How does an antibody grip a helical surface where greasy side chains sit among acids, amides and exposed backbone? It has to cover the nonpolar parts without stranding the polar ones. The surface here belongs to a bacterial peroxidase, possibly just one domain of it.

Target: MDWKTAELNSADQGLCAFAEKLTLTPDGMSKIDIQNLEVLGFSQTAVHDAVQVIGYFNYINRVAEALNIDLEQHVRAWEK

Starting antibody Fv: VH: QVQLKESGPGLVAPSQSLSITCTVSGFSLTSYHVNWVRQPPGKGLEWLGMITYEGSTAYNSALKSRLSISKDNSKSQVFLKMNSLHTDDTARYYCARSQHGFFEYWGQGTTLTVSS VL: DIQMTQSPASLSASVGETVTITCRASGNVVKVLAWYQQKQGKSPQLLVYYADSLEDGVPSRFSGSGSGTQYSLKINSLQPEDFGSYYCQHSYQLPLTFGGGTKLEIK

Co-folded model of the target and the binder:
């Protein structure tokens, strides 16, 4: 069985849940949230990188909301 | 090739401490997590805790105050310590390897009896 | 903490029958769930991971299914070597937990 394909789908959902929690309730984050990702197979470097990306999207979203900017246009400008 | 083997004292008195060693071979403790699981006679499996490949630990919530997990990467050994033993800590104790949260390799387990 | 409720606790069946064991999680475990077989006097062995992926060397008569909070292990055409205890376990978030187990006995 190709468990690499199966692990990618479930790990991605775990990462999405992590991103959602960090976005919606950042004051509820703890070391256990990091450990949960490591249990799913993410390296310490991968977790660090994921947190940076999530933080950047939160920054962009807040700028867009505060300035009433079209988020799609802003995201496309930096995607290249 | 991947092997885990538990060794411990067998019999311990109540209120004393347990120390069990998991000796691993065929993989590096810097690449995989190691979990501790116990099974009382005739009962189910209970996760006790884990140590991650980088050395971070997590524990069963009900037992956290009595548990300590550590490792020596160079000796390929993981250690379980449990304080303040009770007779209901009598169980078979296993160590098991994981990387993605599932335990694909288990030791044979070692039995601990807690008795006066 | 996410609790796993496994049913039935025991099950009697004959060789050749099909059986289903279920696990309900108290919270979404996002298919990060495994099934283990434990034969009398032996260590548990991984059968299924990520809810529906079969471990190498496990017979195809075993299958897992489910999502969210509801998961099942199905054993088609039971063989004599399939009798023993079965456990589900999630790894979606700490602490990790096992179901209470299902003892599968020969009828």
């Amino acid at each position: 069985m190709d468990w690499k394909t199966a692990e990618l789908n479930s790990a991605d959902q775990g990462l999405c849940a992590f991103a959602e929690k960090l976005t919606l309730t950042p004051d509820g984050m703890s070391k256990i949230d990091i450990q949960n990702l490591e249990v799913l197979g993410f390296s310490q470097t991968a977790v660090h990188d994921a947190v940076q990306v999530i933080g950047y999207f939160n920054y962009i979203n807040r700028v867009a909301e505060a300035l009433n900017i079209d988020l799609e246009q802003h995201v496309r400008a930096w995607e290249k | 090739q991947v092997q885990l083997k538990e060794s411990g004292p067998g019999l311990v008195a109540p209120s004393q401490s347990l120390s069990i060693t998991c000796t691993v071979s065929g993989f590096s403790l810097t690449s995989y997590h190691v979990n501790w699981v116990r099974q009382p006679p005739g009962k189910g499996l209970e996760w006790l805790g884990m140590i991650t490949y980088e050395g971070s630990t997590a524990y069963n919530s009900a037992l956290k105050s009595r548990l300590s997990i550590s490792k020596d990467n160079s000796k390929s050994q993981v250690f379980l310590k449990m304080n303040s033993l009770h007779t209901d800590d009598t169980a078979r104790y296993y160590c098991a390897r994981s990387q993605h949260g599932f335990f694909e390799y288990w030791g044979q387990g070692t039995t601990l009896t807690v008795s006066s | 903490d996410i609790q796993m409720t496994q049913s039935p606790a025991s099950l009697s069946a004959s060789v050749g029958e099909t059986v289903t064991i279920t696990c309900r999680a108290s919270g979404n475990v996002v298919k990060v769930l495994a099934w283990y077989q434990q034969k009398q006097g032996k260590s548990p062995q991984l059968l299924v991971y990520y809810a529906d992926s079969l471990e190498d060397g496990v017979p195809s008569r075993f299958s897992g299914s489910g999502s969210g909070t509801q998961y099942s292990l199905k054993i088609n055409s039971l063989q004599p070597e399939d009798f023993g205890s079965y456990y589900c376990q999630h790894s979606y978030q700490l602490p990790l937990t096992f179901g209470g187990g299902t003892k599968l006995e020969i009828k």

All the structures and outcomes below are model predictions, and none is an experimental measurement. H: and L: mark the antibody's heavy and light chains, each numbered sequentially, and target residues have no prefix. Each mutant is built on, and compared with, the best design so far.

The first mutant combines L:V30L in CDR-L1, where valine rests on Q13, with L:Q93I in CDR-L3, where glutamine grazes N36. If these are made, predicted binding is far poorer. No reliable pose emerges, and those modest original contacts don't explain why.

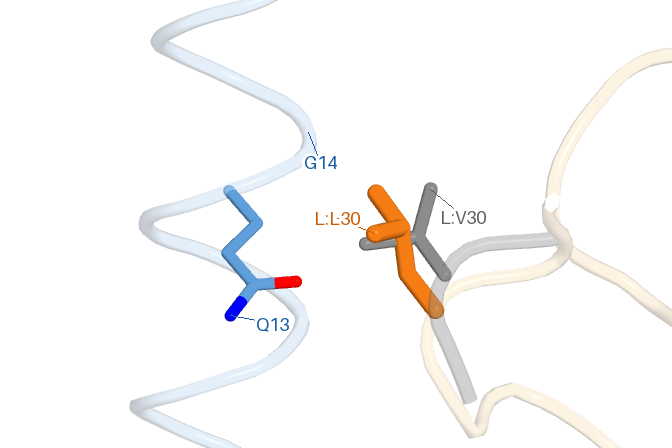
L:V30L beside Q13 and G14, with the old side chain gray, the new one orange and target residues blue. Here and below, any dashes link polar atoms that lie close in one sampled model; the text counts only contacts that most of the models share.

H:E54I removes a CDR-H2 acid lying near the like-charged E38, while H:G101R replaces a CDR-H3 glycine whose backbone hydrogen-bonds to that of V39. The change is predicted to hurt binding badly. The complex can't be placed with confidence. Arginine may not fit where two backbones approach so closely, though either mutation could be responsible.

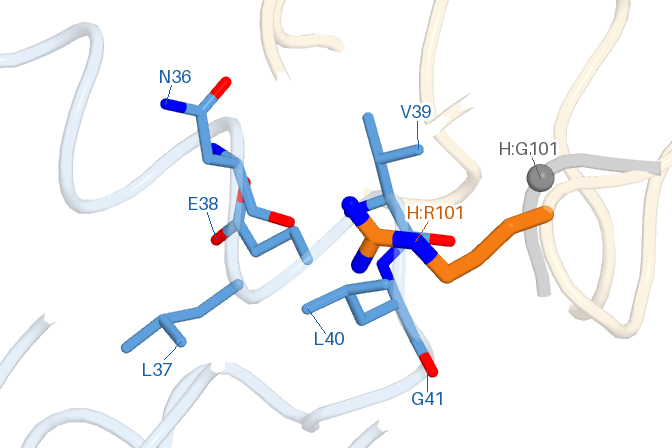
H:G101R, laid onto the earlier design's pose, near target residues N36 to G41.

Next come H:A58L, H:H100Q, L:Y92F and L:Q93I. H:A58 skims Q35, H:H100 hydrogen-bonds to the L40 backbone, L:Y92 lies on G14 and L:Q93 grazes N36. The set is a predicted gain for binding. H:L58 packs on Q35, H:Q100 contacts E7 and L40 and bonds to the E7 backbone, and L:F92 covers Q13 and A17, while L:I93 adds little. Broader packing plausibly outweighs the hydrogen bonds to Q35 that H:S56 and H:T57 lose. All four carry forward.

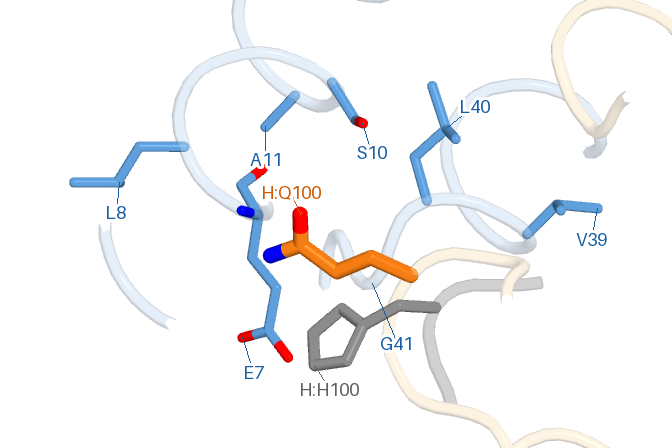
H:H100Q with E7, S10 and L40.

H:Y53F removes the hydroxyl from a CDR-H2 tyrosine bonded to the G41 and S43 backbone, and L:V32I enlarges a CDR-L1 valine touching S10. With both made, binding is likely to be better. The phenylalanine packs against G41 and S43, and the isoleucine reaches S10, Q13 and L40. Those hydrogen bonds seem dispensable, perhaps offset by fuller packing between the target's helices. This becomes the best design so far.

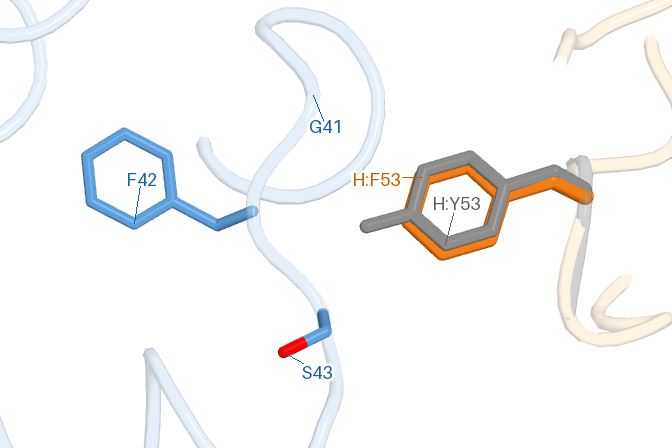
H:Y53F against G41, F42 and S43.

Now take H:H33N, H:Q100K, L:S91T and L:I93Q. H:H33 in CDR-H1 bonds to the E38 backbone, H:Q100 contacts E7 and bonds to the L40 backbone, L:S91 brushes V39 and L40, and L:I93 brushes N36. The change is neutral for predicted binding and isn't kept. Asparagine preserves the E38 bond and the light-chain positions stay peripheral. Lysine touches E7 without a salt bridge and loses L40, so its charge appears to buy little.

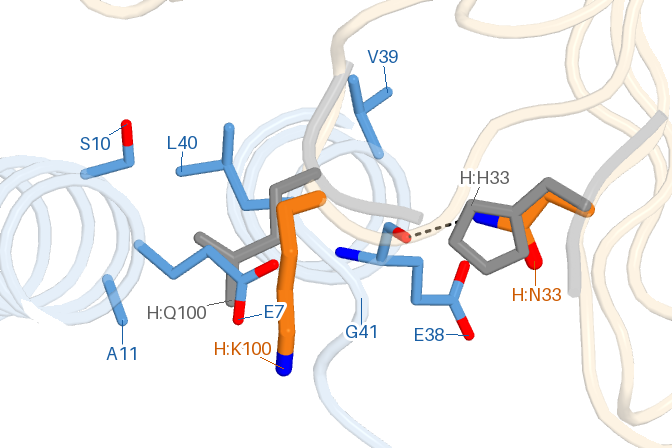
H:Q100K and H:H33N with E7, E38 and L40.

H:Q99R alters a CDR-H3 residue that pairs backbone to backbone with G41, and L:V30L again enlarges the valine on Q13. The pair is a predicted loss for binding. Arginine packs on W3 and forms a salt bridge with E7, and leucine still touches Q13, but the G41 bond goes, as do the H:F53 contact with G41 and the H:S56 bond to E38. An exposed salt bridge may not repay such losses.

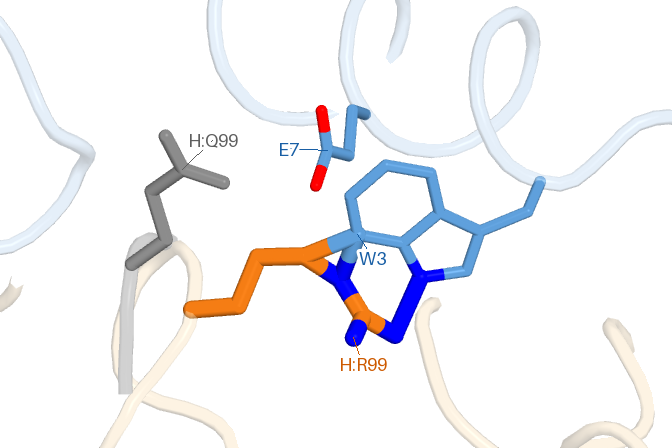
H:Q99R near W3 and E7.

The next mutant has H:T52K, H:Q100F, L:Y49F and L:Y50N. H:T52 hardly meets E38, H:Q100 spans E7 and L40, framework L:Y49 packs on W3 and A6 and bonds to the W3 backbone, and L:Y50 in CDR-L2 covers A6, N9, S10 and Q13. If these are made, binding is likely to be much poorer. Lysine gains a salt bridge to E38, but both phenylalanines forfeit backbone hydrogen bonds, asparagine covers less helix, and H:E104 ends up near E7. Together these costs probably swamp the new ion pair.

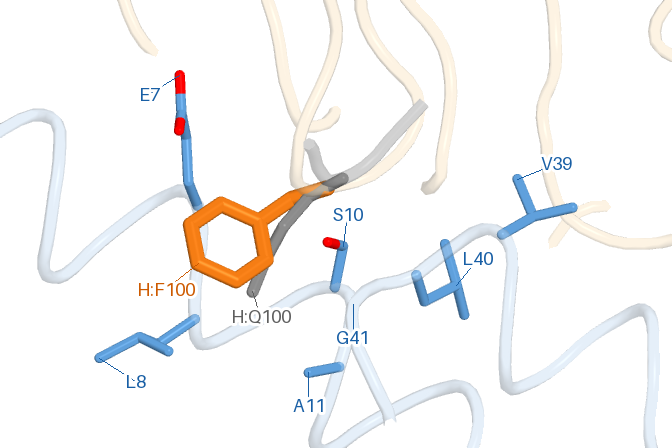
H:Q100F among E7, L8 and L40.

H:F53E, H:T57Q, L:S91D and L:L94S follow. H:F53 lies on G41 and S43, H:T57 skims Q35, L:S91 brushes V39 and L40, and L:L94 packs on Q35 and V39 while its backbone bonds to N36. The change severely hurts predicted binding. No dependable pose remains, possibly because two hydrophobic contacts are stripped while acids arrive at an already acidic site.

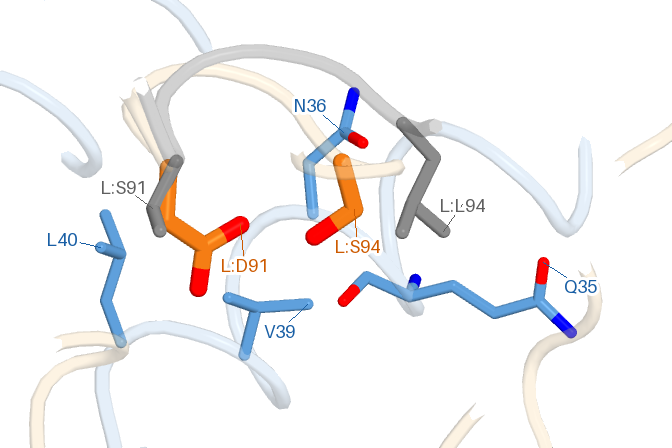
L:L94S and L:S91D, laid onto the earlier design's pose, with Q35, N36, V39 and L40.

H:H33N revisits the histidine bonded to the E38 backbone, alongside L:S53N at a CDR-L2 serine just reaching A6. The pair is binding-neutral in the model and isn't adopted. The E38 bond survives and L:N53 only skims T5 and A6, so the interface probably sees little difference.

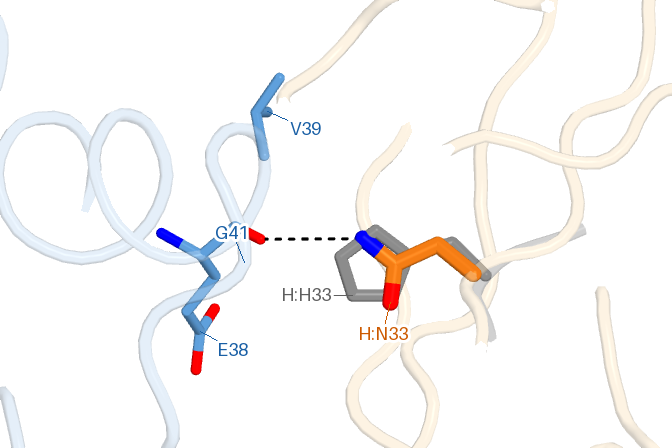
H:H33N beside E38, V39 and G41.

H:F53Y, L:V30I, L:Y49L and L:L96Y change residues resting, respectively, on G41 and S43, on Q13, on W3 and A6, and on V39. With these made, expected binding is far poorer. There is no trustworthy pose to inspect. Tyrosine at H:53 was tolerated earlier, so losing the ring over W3 or crowding V39 are more natural suspects.

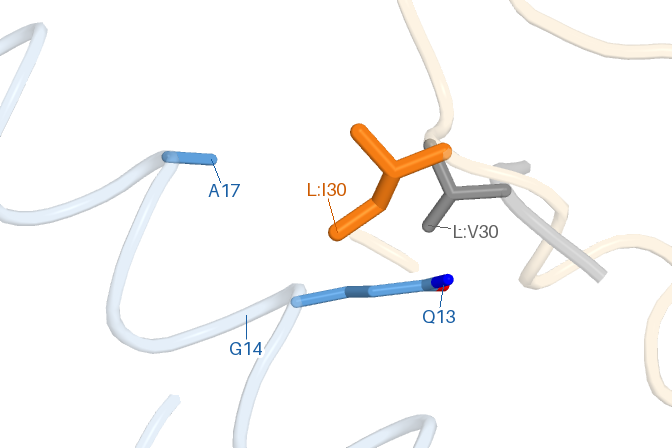
L:V30I near Q13, G14 and A17.

Consider H:F53I, H:E54D, L:V30G and L:Y49D. H:F53 covers G41 and S43, H:E54 lies along S43 and Q44 and bonds to the Q44 backbone, L:V30 meets Q13, and L:Y49 holds W3 and A6. The change is predicted to hurt binding greatly. The model finds no convincing complex. Every replacement is smaller, so packing is presumably lost at several points at once.

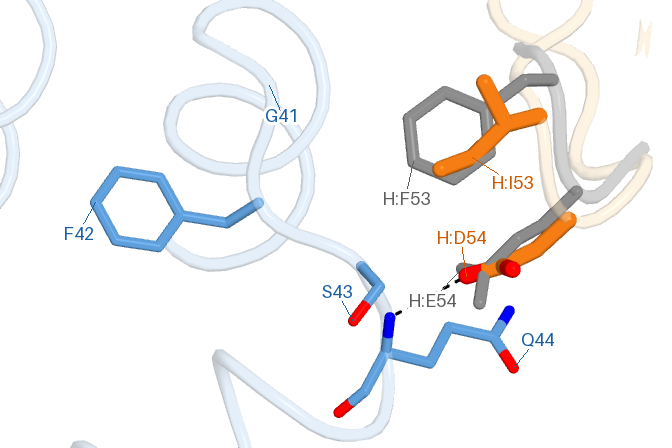
H:E54D and H:F53I by G41, F42, S43 and Q44.

H:H33N and H:S56N swap two residues that hydrogen-bond to E38. The combination is predicted to be binding-neutral, and the best design so far stands. Both asparagines keep those bonds, suggesting that hydrogen bonding matters more here than the exact side chain.

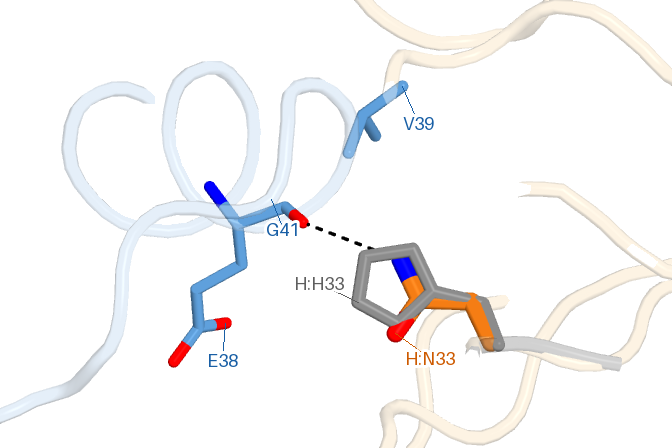
H:H33N with E38 and its neighbors V39 and G41.

H:L58N, H:Q100N, L:Y50L and L:I93E affect the leucine on Q35, the glutamine spanning E7 and L40, the tyrosine lying from A6 to Q13, and the isoleucine grazing N36. If they are made, binding is likely to be poorer. H:N58 bonds to Q35 and L:E93 stays marginal, but H:N100 trades E7 and L40 for a bond from its backbone to S10, and L:L50 covers only N9 and S10. Reduced reach is a plausible cause.

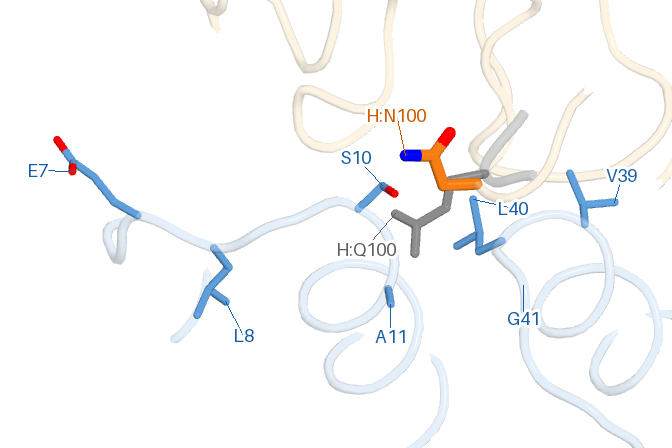
H:Q100N among E7, S10 and L40.

H:Q100L removes the amide bonded to the L40 backbone, and L:L94S shrinks the leucine on Q35 and V39. The change hurts predicted binding heavily. No credible pose results. A lost polar partner, a cavity by V39, or both could account for it.

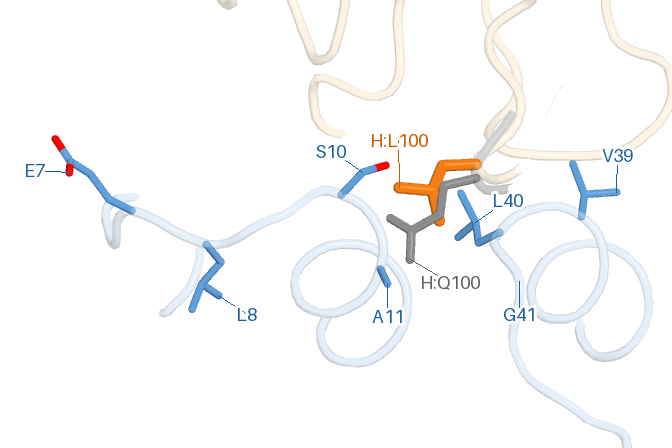
H:Q100L near E7, V39 and L40.

H:Q99R returns at the residue paired with the G41 backbone, now with L:L94I at the leucine on Q35 and V39. This pair is a gain for computed binding. Isoleucine packs on I32 and Q35 and keeps the backbone bond to N36. H:R99 and H:Q100 both lie against W3, with no salt bridge to E7. Better nonpolar coverage may be the reason, but since H:Q99R also appeared in a weaker mutant, it can't be credited alone. Both mutations are kept.

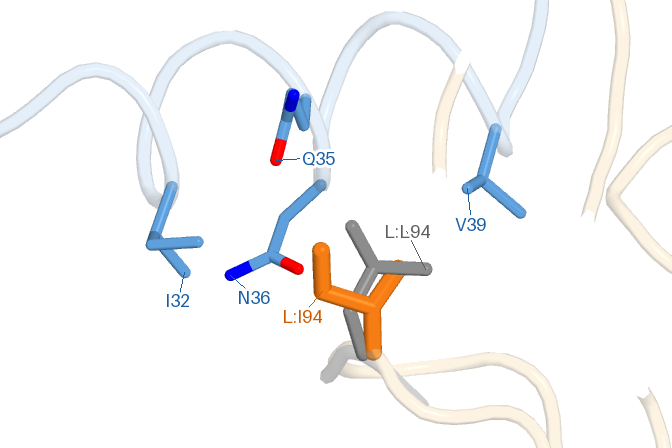
L:L94I with I32, Q35, N36 and V39.

H:E54D, L:Y49D, L:S53R and L:S91D replace the glutamate along S43 and Q44, the tyrosine on D2, W3 and A6, and serines brushing M1 and the V39/L40 pair. If these are made, predicted binding is far poorer. The pose becomes unresolvable, perhaps because one aspartate uncovers W3 beside the acidic D2 and another puts charge near hydrophobic residues.

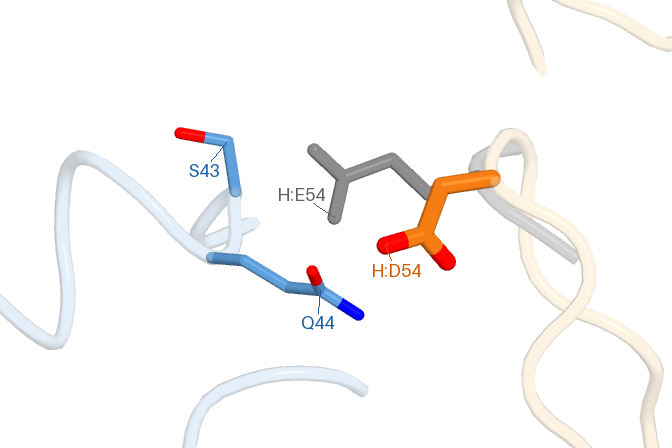
H:E54D, laid onto the earlier design's pose, beside S43 and Q44.

The best design overall carries H:Y53F, H:A58L, H:Q99R, H:H100Q, L:V32I, L:Y92F, L:Q93I and L:L94I. It is predicted to bind far better than the start, with moderate confidence in the modelled interface.

Final sequence: VH: QVQLKESGPGLVAPSQSLSITCTVSGFSLTSYHVNWVRQPPGKGLEWLGMITFEGSTLYNSALKSRLSISKDNSKSQVFLKMNSLHTDDTARYYCARSRQGFFEYWGQGTTLTVSS VL: DIQMTQSPASLSASVGETVTITCRASGNVVKILAWYQQKQGKSPQLLVYYADSLEDGVPSRFSGSGSGTQYSLKINSLQPEDFGSYYCQHSFIIPLTFGGGTKLEIK

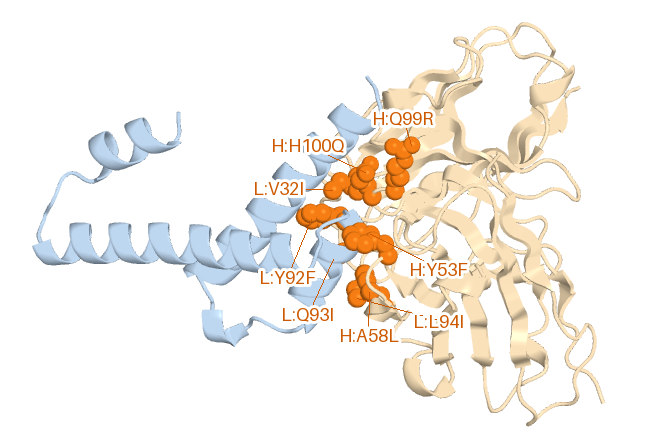
The final complex, with the target pale blue, the binder pale orange and side chains that differ from the start as orange spheres.

So what does this target want? Since mutations always came in groups, the lessons for single positions are inferences. The predictions favor enclosing W3 with L:Y49, L:L46, L:E55, H:R99 and H:F102, and keeping tyrosine at L:50 along the first helix. They favor hydrophobic side chains at L:32, L:92, L:94, H:53 and H:58, covering L40, A17, I32, S43 and Q35. Glycine at H:101 preserves the backbone bond to V39, a long polar side chain such as glutamine suits H:100, and H:33 and H:56 need hydrogen-bonding groups for E38. They disfavor shrinking L:49, L:50 or L:94, putting aspartate at L:49 or L:91, and sacrificing packing or backbone hydrogen bonds for a salt bridge.